The target is the bacterial damage-inducible protein DinB, possibly a single domain of it. Its site combines helical surfaces with neighboring loops, and the binder is an antibody Fv.

Target sequence: MNKLIERLDKAFSLTEDLVNGLTIQELALTLGDLPSNIIGEQVWCIVGARESYLQAIIHNEWIGFSCSLNDLSSHSSVMDSLETSSRSLMENIQSVELNDTQTDFLFTLLEHEVMHHGQLIRYMYGNKLTFPESWTKRYTV

Starting Fv: VH: QVQLVQSGAEVKKPGASVKVSCKAFGYTSTNSIVHWVRQAPGQGLEWVGWIILSDGATNYAQKFQGRVTMTRDTSISTAYMELSRLRSDDTAVYYCARRKGAGALEYIWGQGTMVTVSS VL: DIQMTQSPSSVSASVGDRVTIACRASESVISYLNWYQQRPGKAPQLLIYAASSLASGVPSRFSGSGSGTDFTLTINSLQPEDFATYYCQQDYFIQWTFGGGTKLEIK

The two are predicted to dock like this:
């Protein structure tokens, strides 16, 4: 019943662990010499997707992408956005029987965040950064 | 252009049930949520629950769980809220509210249905 | 479980005055905060959605501001038709929550 919720919670915790272990300067890193955005913008997309898919669940339809994280130069702002977006989603879904449309939005959100984890692994290797223990356990890194 | 029209006022005795309707006009989309809100005389607004029109899925405020049933008939663009085992403190105006259109953040409200519960 | 607290519960003011009404959420609702006006015997009318966006047909003397947990409705240059009760409502969680209301009365 709640396996999807457990997997979302695990994915959200992994994102928090990674970002908590990075400095604000490291959040500005690109993928080395390859064209890329910065790590902080990957995290911005994660926060925005959590917020946007929550709105889609609440309204039973996609109503567009938006993200409340507007200060990538503050580590506490990034962490607060990750924590708030995770808590808000979990509080909304844990006590409600979701329909197929709403459940599909949750699967799409999980896929989106794990896809960003795959991208972030490349940023971490490209910049010779150390993974948190939780990532070493979850992924072959 | 879009409008919600509710059924007329009702007078009920304690222990009875009431069923309020909310008919939508001017909508081109049916994938929507209808919220129900009530307001006792001289009091604030109280959320009762919602129903998703496309599949009938519902969510009720804990206070009304077990006494409220929300249904819909999409063939006539109408949502219903039924409240059972009425008591005098269920006396209120009952409103429906719905998004103005697909993707809109604005809500429109029905005109309200007065339900009076007295012996 | 989210609570919406409005202050003040009532305010007396004169035509032409500037009035502010506060709404505080017990948890962040980001910017998913609506304001309603309700005249006696009428249904609530949406004034502001998404914290600061004016609903269709609402005069520009109404404005909303804030994000997270602290929100403000401001009415500049009160008109006779503005004497009503105002409610905030969060639209971020799956269940709606309303503030207790602020009654704006003529002085």
């Amino acid at each position: 019943m709640n396996k999807l919720i457990e997997r979302l919670d695990k994915a959200f915790s992994l994102t928090e662990d990674l970002v908590n272990g990075l400095t604000i300067q490291e959040l500005a890193l690109t993928l080395g010499d390859l064209p890329s955005n910065i790590i902080g913008e990957q995290v911005w997309c994660i926060v925005g997707a959590r917020e946007s898919y929550l709105q889609a669940i609440i309204h039973n339809e996609w109503i567009g992408f938006s993200c409340s994280l507007n200060d990538l130069s503050s580590h506490s702002s990034v962490m607060d956005s990750l924590e708030t977006s995770s808590r808000s989603l979990m509080e909304n879904i844990q006590s409600v029987e979701l329909n197929d449309t709403q459940t599909d939005f949750l699967f799409t959100l999980l896929e989106h965040e794990v896809m960003h984890h795959g991208q972030l692994i490349r940023y971490m290797y490209g910049n010779k950064l150390t993974f948190p223990e939780s990532w070493t356990k979850r992924y072959t890194v | 252009q879009v409008q919600l029209v509710q059924s007329g006022a009702e007078v009920k005795k304690p222990g009875a049930s009431v069923k309020v309707s909310c008919k939508a006009f001017g909508y081109t989309s049916t994938n929507s949520i209808v919220h129900w809100v009530r307001q006792a005389p001289g009091q604030g607004l109280e959320w009762v629950g919602w129903i998703i029109l496309s599949d009938g899925a519902t969510n009720y405020a804990q206070k009304f769980q077990g006494r409220v049933t929300m249904t819909r008939d999409t063939s006539i663009s109408t949502a219903y809220m039924e409240l059972s085992r009425l008591r005098s403190d269920d006396t209120a105006v009952y409103y429906c509210a719905r998004r103005k259109g697909a993707g809109a953040l604005e809500y429109i409200w029905g005109q309200g249905t007065m339900v009076t519960v007295s012996s | 479980d989210i609570q919406m607290t409005q202050s003040p519960s009532s305010v007396s003011a004169s035509v032409g005055d500037r009035v502010t009404i506060a709404c505080r959420a017990s948890e962040s609702v980001i910017s998913y905060l609506n304001w309603y006006q309700q005249r006696p015997g009428k249904a609530p009318q949406l004034l502001i959605y998404a914290a600061s966006s004016l609903a269709s047909g609402v005069p520009s003397r109404f404005s909303g501001s804030g994000s997270g947990t602290d929100f403000t409705l401001t009415i500049n240059s009160l008109q006779p038709e503005d004497f009503a009760t105002y409610y905030c409502q969060q639209d971020y969680f799956i269940q709606w929550t309303f503030g207790g209301g602020t009654k704006l009365e003529i002085k």

All structures and binding effects here are model predictions, not experimental findings. H: and L: mark the binder's heavy and light chains, each numbered sequentially, and unprefixed residues are the target's. At the start, the heavy chain meets H59, N60, E61 and N99, while the light chain lies against the helices bearing Q55 and N92. Each design is compared with its parent, the best variant so far.

## Design 1

H:I33->L, H:A57->G and L:D91->S together are predicted to destabilize the complex greatly. In the parent, H:I33 of CDR-H1 rests against H59 and N60, H:A57 grazes N99, and L:D91 grazes Q55 and H59. The variant cannot be placed reliably, so contacts do not show which edit is responsible.

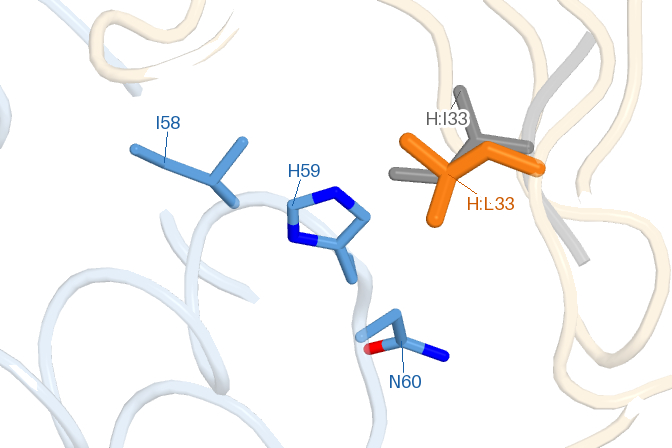
H:I33->L beside I58, H59 and N60, with the old side chain gray, the new one orange and target residues blue. The close-ups each come from a single predicted structure, whose polar contacts are dashed; a bond that most other predictions lack is treated as absent in the text.

## Design 2

In this model, H:I52->Q appears to leave the Fv much worse at binding. The CDR-H2 isoleucine lies against N60, and with glutamine no dependable arrangement emerges. Although N60 is polar, it may prefer a nonpolar neighbor here.

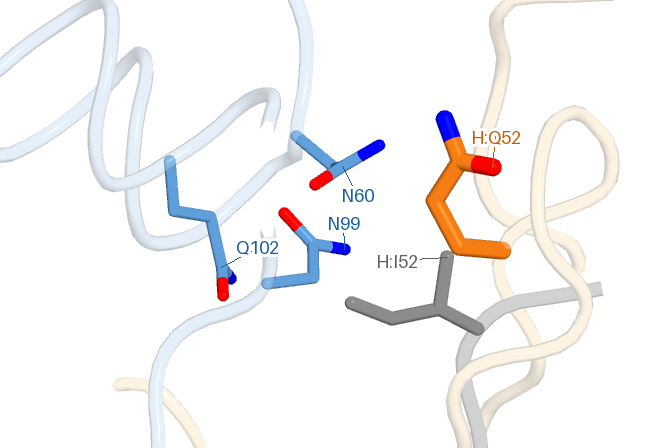
H:I52->Q with N60, N99 and Q102.

## Design 3

In predicted binding, H:I33->V with L:S53->N is neither a clear gain nor a loss, and the parent stays. The shorter valine only brushes I58, H59 and N60, but H:W50 now meets I58, perhaps compensating. Neither residue at L:53 holds a steady target contact.

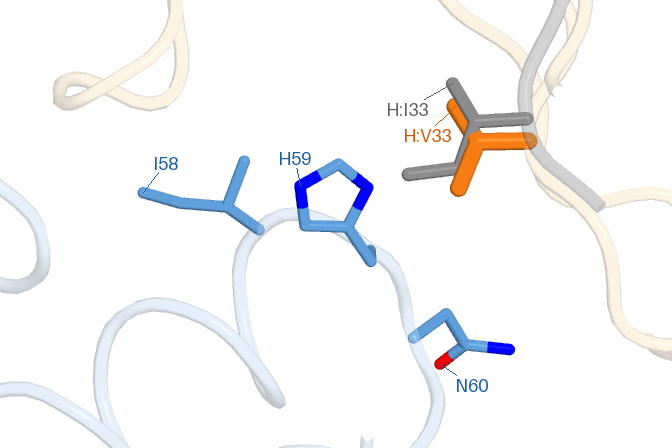
H:I33->V with I58, H59 and N60.

## Design 4

H:I52->N is computed to destabilize the complex severely. As with glutamine, an amide replaces the hydrocarbon against N60 and the binding mode becomes uncertain. Both single edits suggest that this position needs hydrophobic packing.

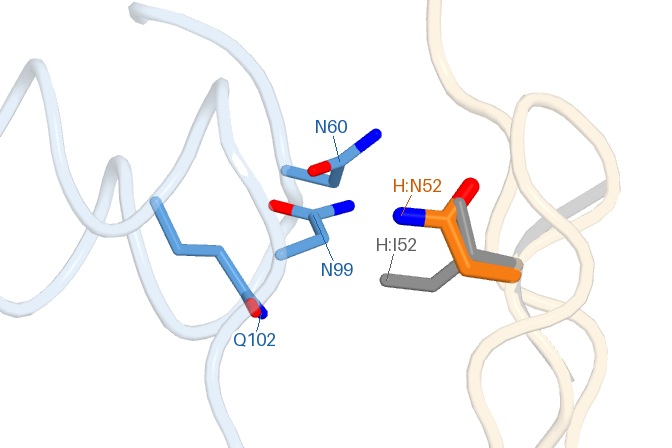
H:I52->N laid onto the parent's pose, with N60, N99 and Q102.

## Design 5

L:Y32->N with L:I94->T appears to leave the modelled Fv worse at binding. In the parent, L:Y32 leans on Q55 and hydrogen-bonds to S66, while L:I94 contacts N92 and V96. Both replacements are smaller and more polar, but the variant's placement is unresolved and their effects cannot be separated.

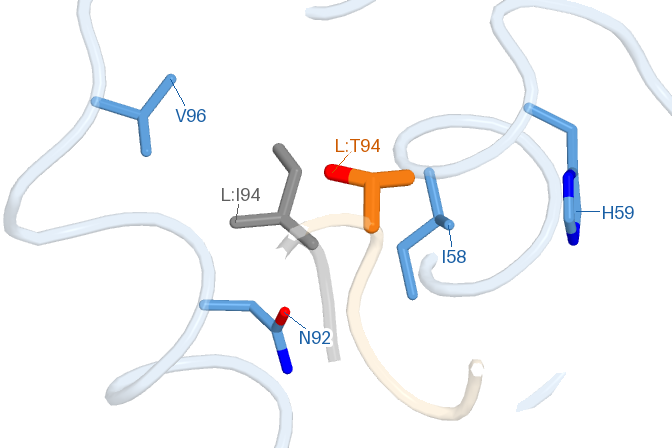
L:I94->T laid onto the parent's pose, with I58, H59, N92 and V96.

## Design 6

For predicted binding, H:I33->N is a large step backward. No trustworthy pose replaces the packing against H59 and N60. Since the smaller valine is tolerated, polarity is a likelier problem than lost bulk.

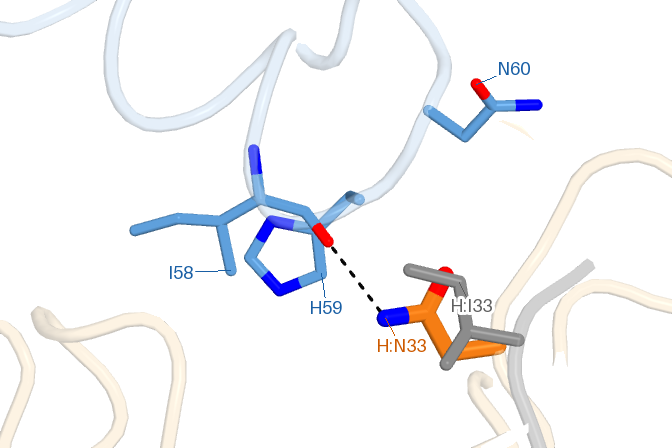
H:I33->N with I58, H59 and N60.

## Design 7

H:I33->L with L:D91->S is expected to destabilize the complex greatly, again leaving its geometry uncertain. The loss in design 1 therefore does not require H:A57->G. Leucine's branching may fit poorly against H59 and N60, or L:D91 may matter more than its slight contacts suggest.

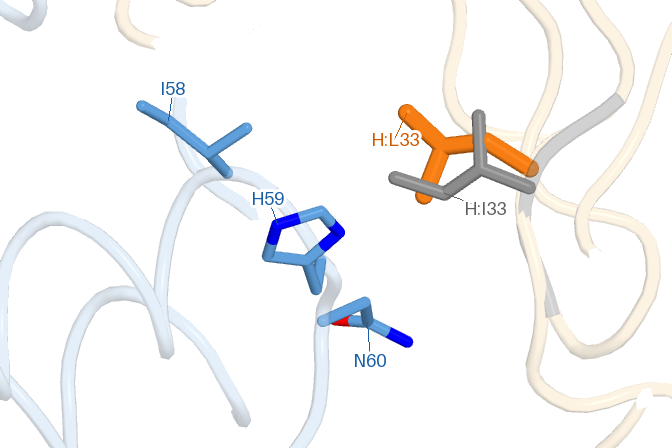
H:I33->L with I58, H59 and N60.

## Design 8

In the model, H:L53->A with L:F93->S makes the Fv a poorer binder, with no reliable placement. H:L53 has no persistent target contact in the parent, whereas L:F93 of CDR-L3 covers S88 and N92. Losing that ring is a plausible cause, though an indirect effect on CDR-H2 remains possible.

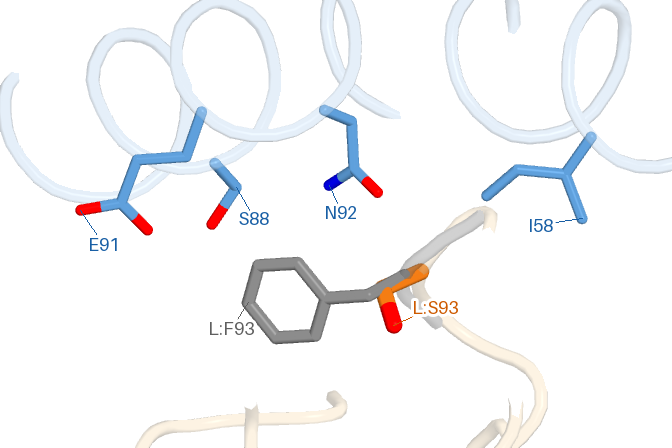
L:F93->S with I58, S88, E91 and N92.

## Design 9

In predicted binding, H:G103->K improves on the parent, until now the starting Fv, and is carried forward. This CDR-H3 position keeps its backbone hydrogen bond to E61 and adds packing against I63. Lysine's long aliphatic stem probably supplies surface that glycine lacks.

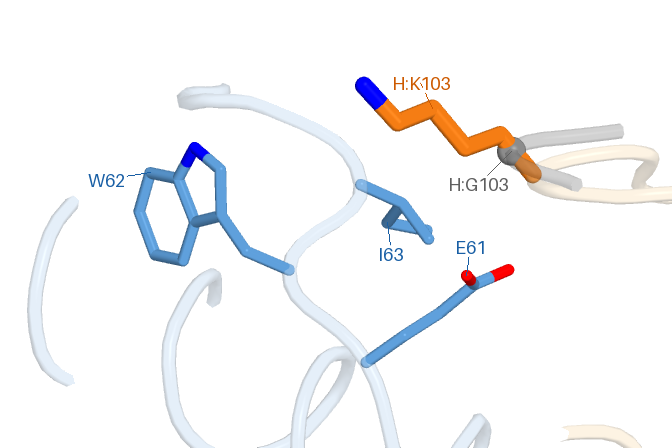
H:G103->K with E61, W62 and I63.

## Design 10

H:A57->L with H:R99->K is predicted to stabilize the complex, and both edits are kept. Where alanine only grazes N99, leucine extends from CDR-H2 onto E97, L98 and N99. H:K99 in CDR-H3 preserves arginine's packing and hydrogen bond with H59.

Elsewhere, the bond from L:Y32 to S66 is regained, while H:K103 no longer rests on I63, nor L:I94 on N92. Leucine's broader contact may explain the gain, but neither edit is tested alone.

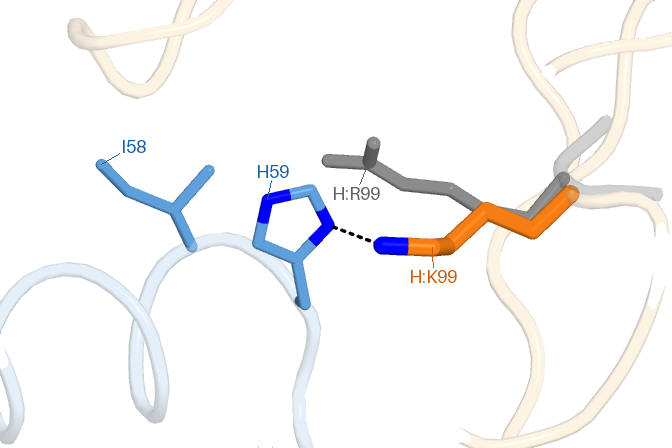
H:R99->K with I58 and H59.

## Design 11

H:I33->M, H:A104->T and L:S28->V appear to leave the modelled Fv better at binding, and this becomes the parent. Methionine maintains nonpolar packing against H59 and N60. H:T104 lightly touches E61 and I63, where alanine has no lasting contact, and L:V28 of CDR-L1 settles onto T84, which serine only skims.

H:L105 also gains packing against H59, and H:Y107 a hydrogen bond to it. Enclosing that histidine more fully may help, but the credit belongs to the edits jointly.

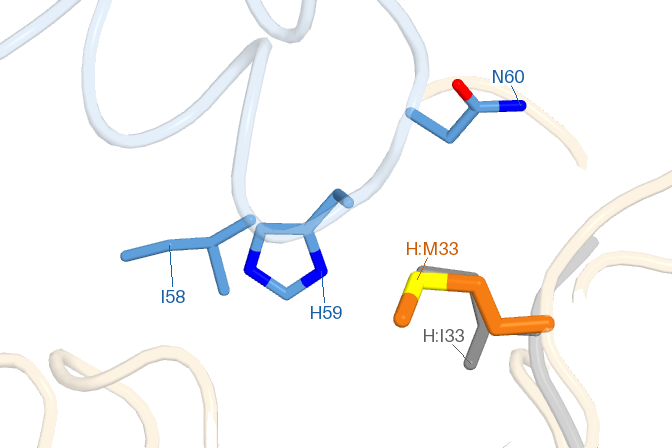
H:I33->M with I58, H59 and N60.

## Design 12

In computed binding, H:N59->Y, L:Y32->F and L:F93->R are a large step backward. H:Y59 sits more firmly on V96 than asparagine does, L:R93 trades packing on N92 for a salt bridge to E91, and L:Y92 gains contact with Q55. However, L:F32 lacks the hydroxyl that bonds to S66, and L:V28 loses its packing on T84. The new contacts seem not to repay these losses.

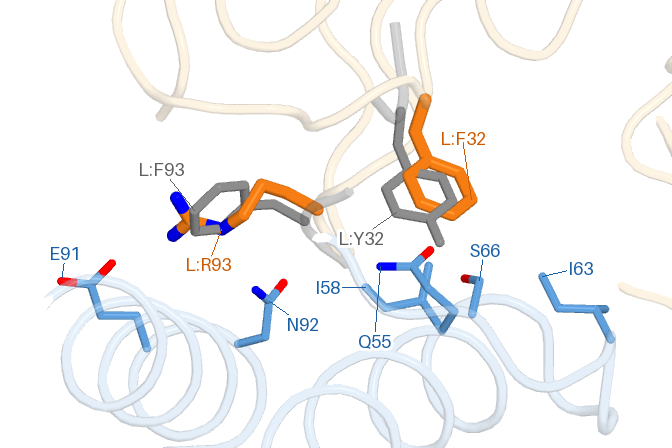
L:F93->R and L:Y32->F with Q55, S66, E91 and N92.

## Design 13

L:I94->A is predicted to destabilize the complex sharply. The backbone hydrogen bond to N92 survives, but the packing against V96 disappears, and a new contact between L:Y92 and Q55 does not compensate. This lone edit argues that hydrophobic reach matters at this CDR-L3 position, consistent with design 5.

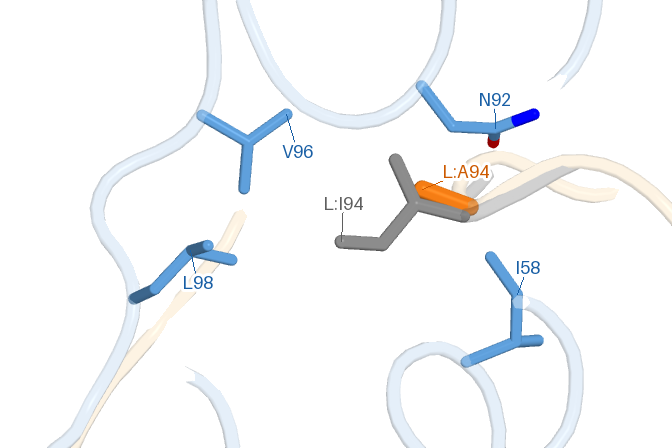
L:I94->A with I58, N92, V96 and L98.

## Design 14

In this model, L:Y32->N with L:F93->Y leaves the Fv far worse at binding. L:N32 hydrogen-bonds to Q55 but gives up the ring's packing there and the bond to S66, while L:I30 loses its packing on E51. L:Y93 stays against N92 and adds a hydrogen bond to E91. The lost contacts point toward L:32, without isolating it.

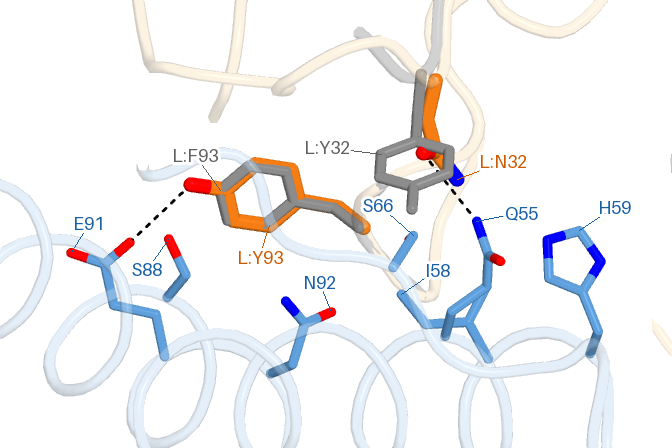
L:F93->Y and L:Y32->N with Q55, S66, E91 and N92.

## Design 15

For predicted binding, H:K103->M with L:I30->K falls far behind the parent. Methionine retains the backbone bond to E61. L:K30 stays against E51 and forms a salt bridge with it, but loses isoleucine's contact with S68. L:V28 also slips from T84 and L:Y32 loses its bond to S66, suggesting a disturbance across CDR-L1.

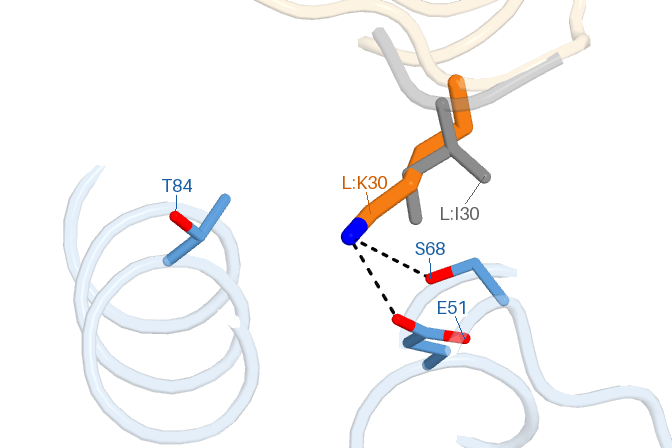
L:I30->K with E51, S68 and T84.

## Design 16

L:V28->N, L:Y92->M and L:F93->R are computed to destabilize the complex. L:N28 still rests on T84. L:M92 only skims the helices, whereas tyrosine lies against L54 and S88 and hydrogen-bonds to the latter. L:R93 again exchanges N92 packing for an E91 salt bridge, which apparently cannot make up for the missing CDR-L3 rings.

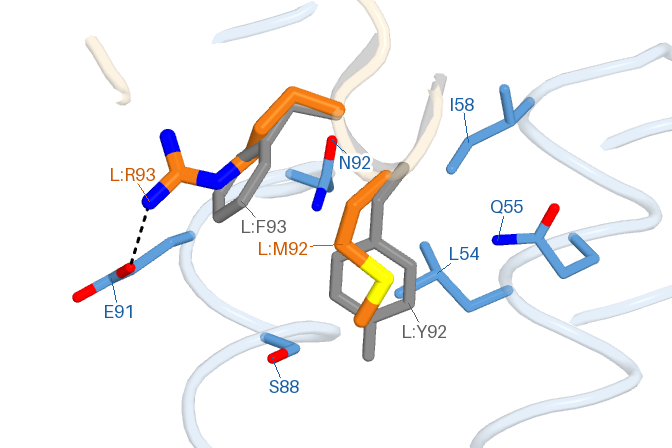
L:Y92->M and L:F93->R with L54, S88, E91 and N92.

## Design 17

H:K99->R with L:I30->D appears to leave the modelled Fv much worse at binding, and in a different pose. The parent's H:K99 lies against H59 and forms a salt bridge with E61, while arginine instead bonds to the backbone of W62. L:D30 loses the contacts with E51 and S68, possibly through repulsion by E51. The changed pose makes attribution to either edit doubtful.

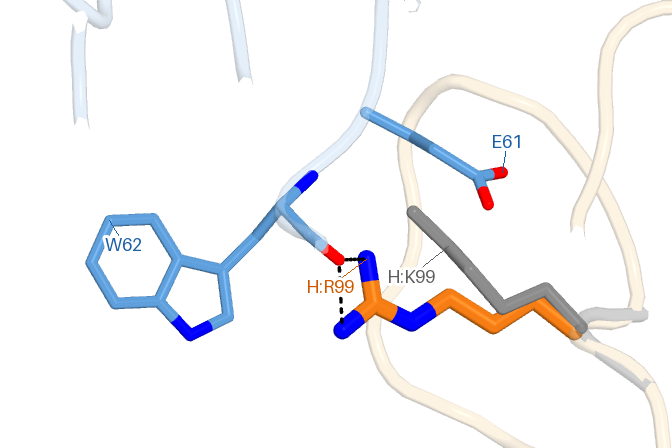
H:K99->R with E61 and W62, the parent laid onto the new pose.

## Overall assessment

Design 11 is the best overall, with a confidently modelled interface and far better predicted binding than the start. It carries H:I33->M, H:A57->L, H:R99->K, H:G103->K, H:A104->T and L:S28->V.

Final Fv: VH: QVQLVQSGAEVKKPGASVKVSCKAFGYTSTNSMVHWVRQAPGQGLEWVGWIILSDGLTNYAQKFQGRVTMTRDTSISTAYMELSRLRSDDTAVYYCARKKGAKTLEYIWGQGTMVTVSS VL: DIQMTQSPSSVSASVGDRVTIACRASEVVISYLNWYQQRPGKAPQLLIYAASSLASGVPSRFSGSGSGTDFTLTINSLQPEDFATYYCQQDYFIQWTFGGGTKLEIK

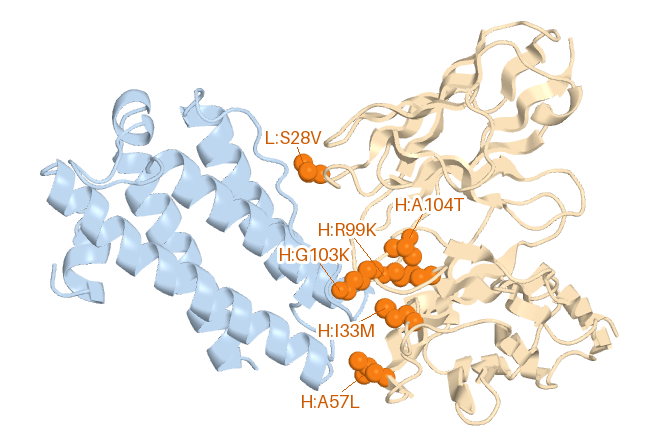
The whole final complex, with the target pale blue, the binder pale orange and side chains that differ from the start as orange spheres.

On the heavy chain, the predictions favor nonpolar side chains against largely polar target residues: H:M33 on H59 and N60, H:I52 on N60, and H:L57 along E97 to N99, where H:D55 adds a hydrogen bond. In CDR-H3, H:K99, H:L105 and H:Y107 surround H59, while E61 pairs with the charge of H:K99 and the backbone of H:K103.

On the light chain, they favor branched hydrophobic residues at L:28, L:30 and L:94, facing T84, E51 and V96 respectively. Tyrosines at L:32 and L:92 combine ring packing with hydrogen bonds to S66 and S88, and L:F93 covers N92.

Single edits give the clearest warnings, against amides at H:52, asparagine at H:33, glycine at H:103 and alanine at L:94. Combined edits also discourage charge at L:30 and L:93: every design that trades packing for a salt bridge to E51 or E91 is predicted to bind less well.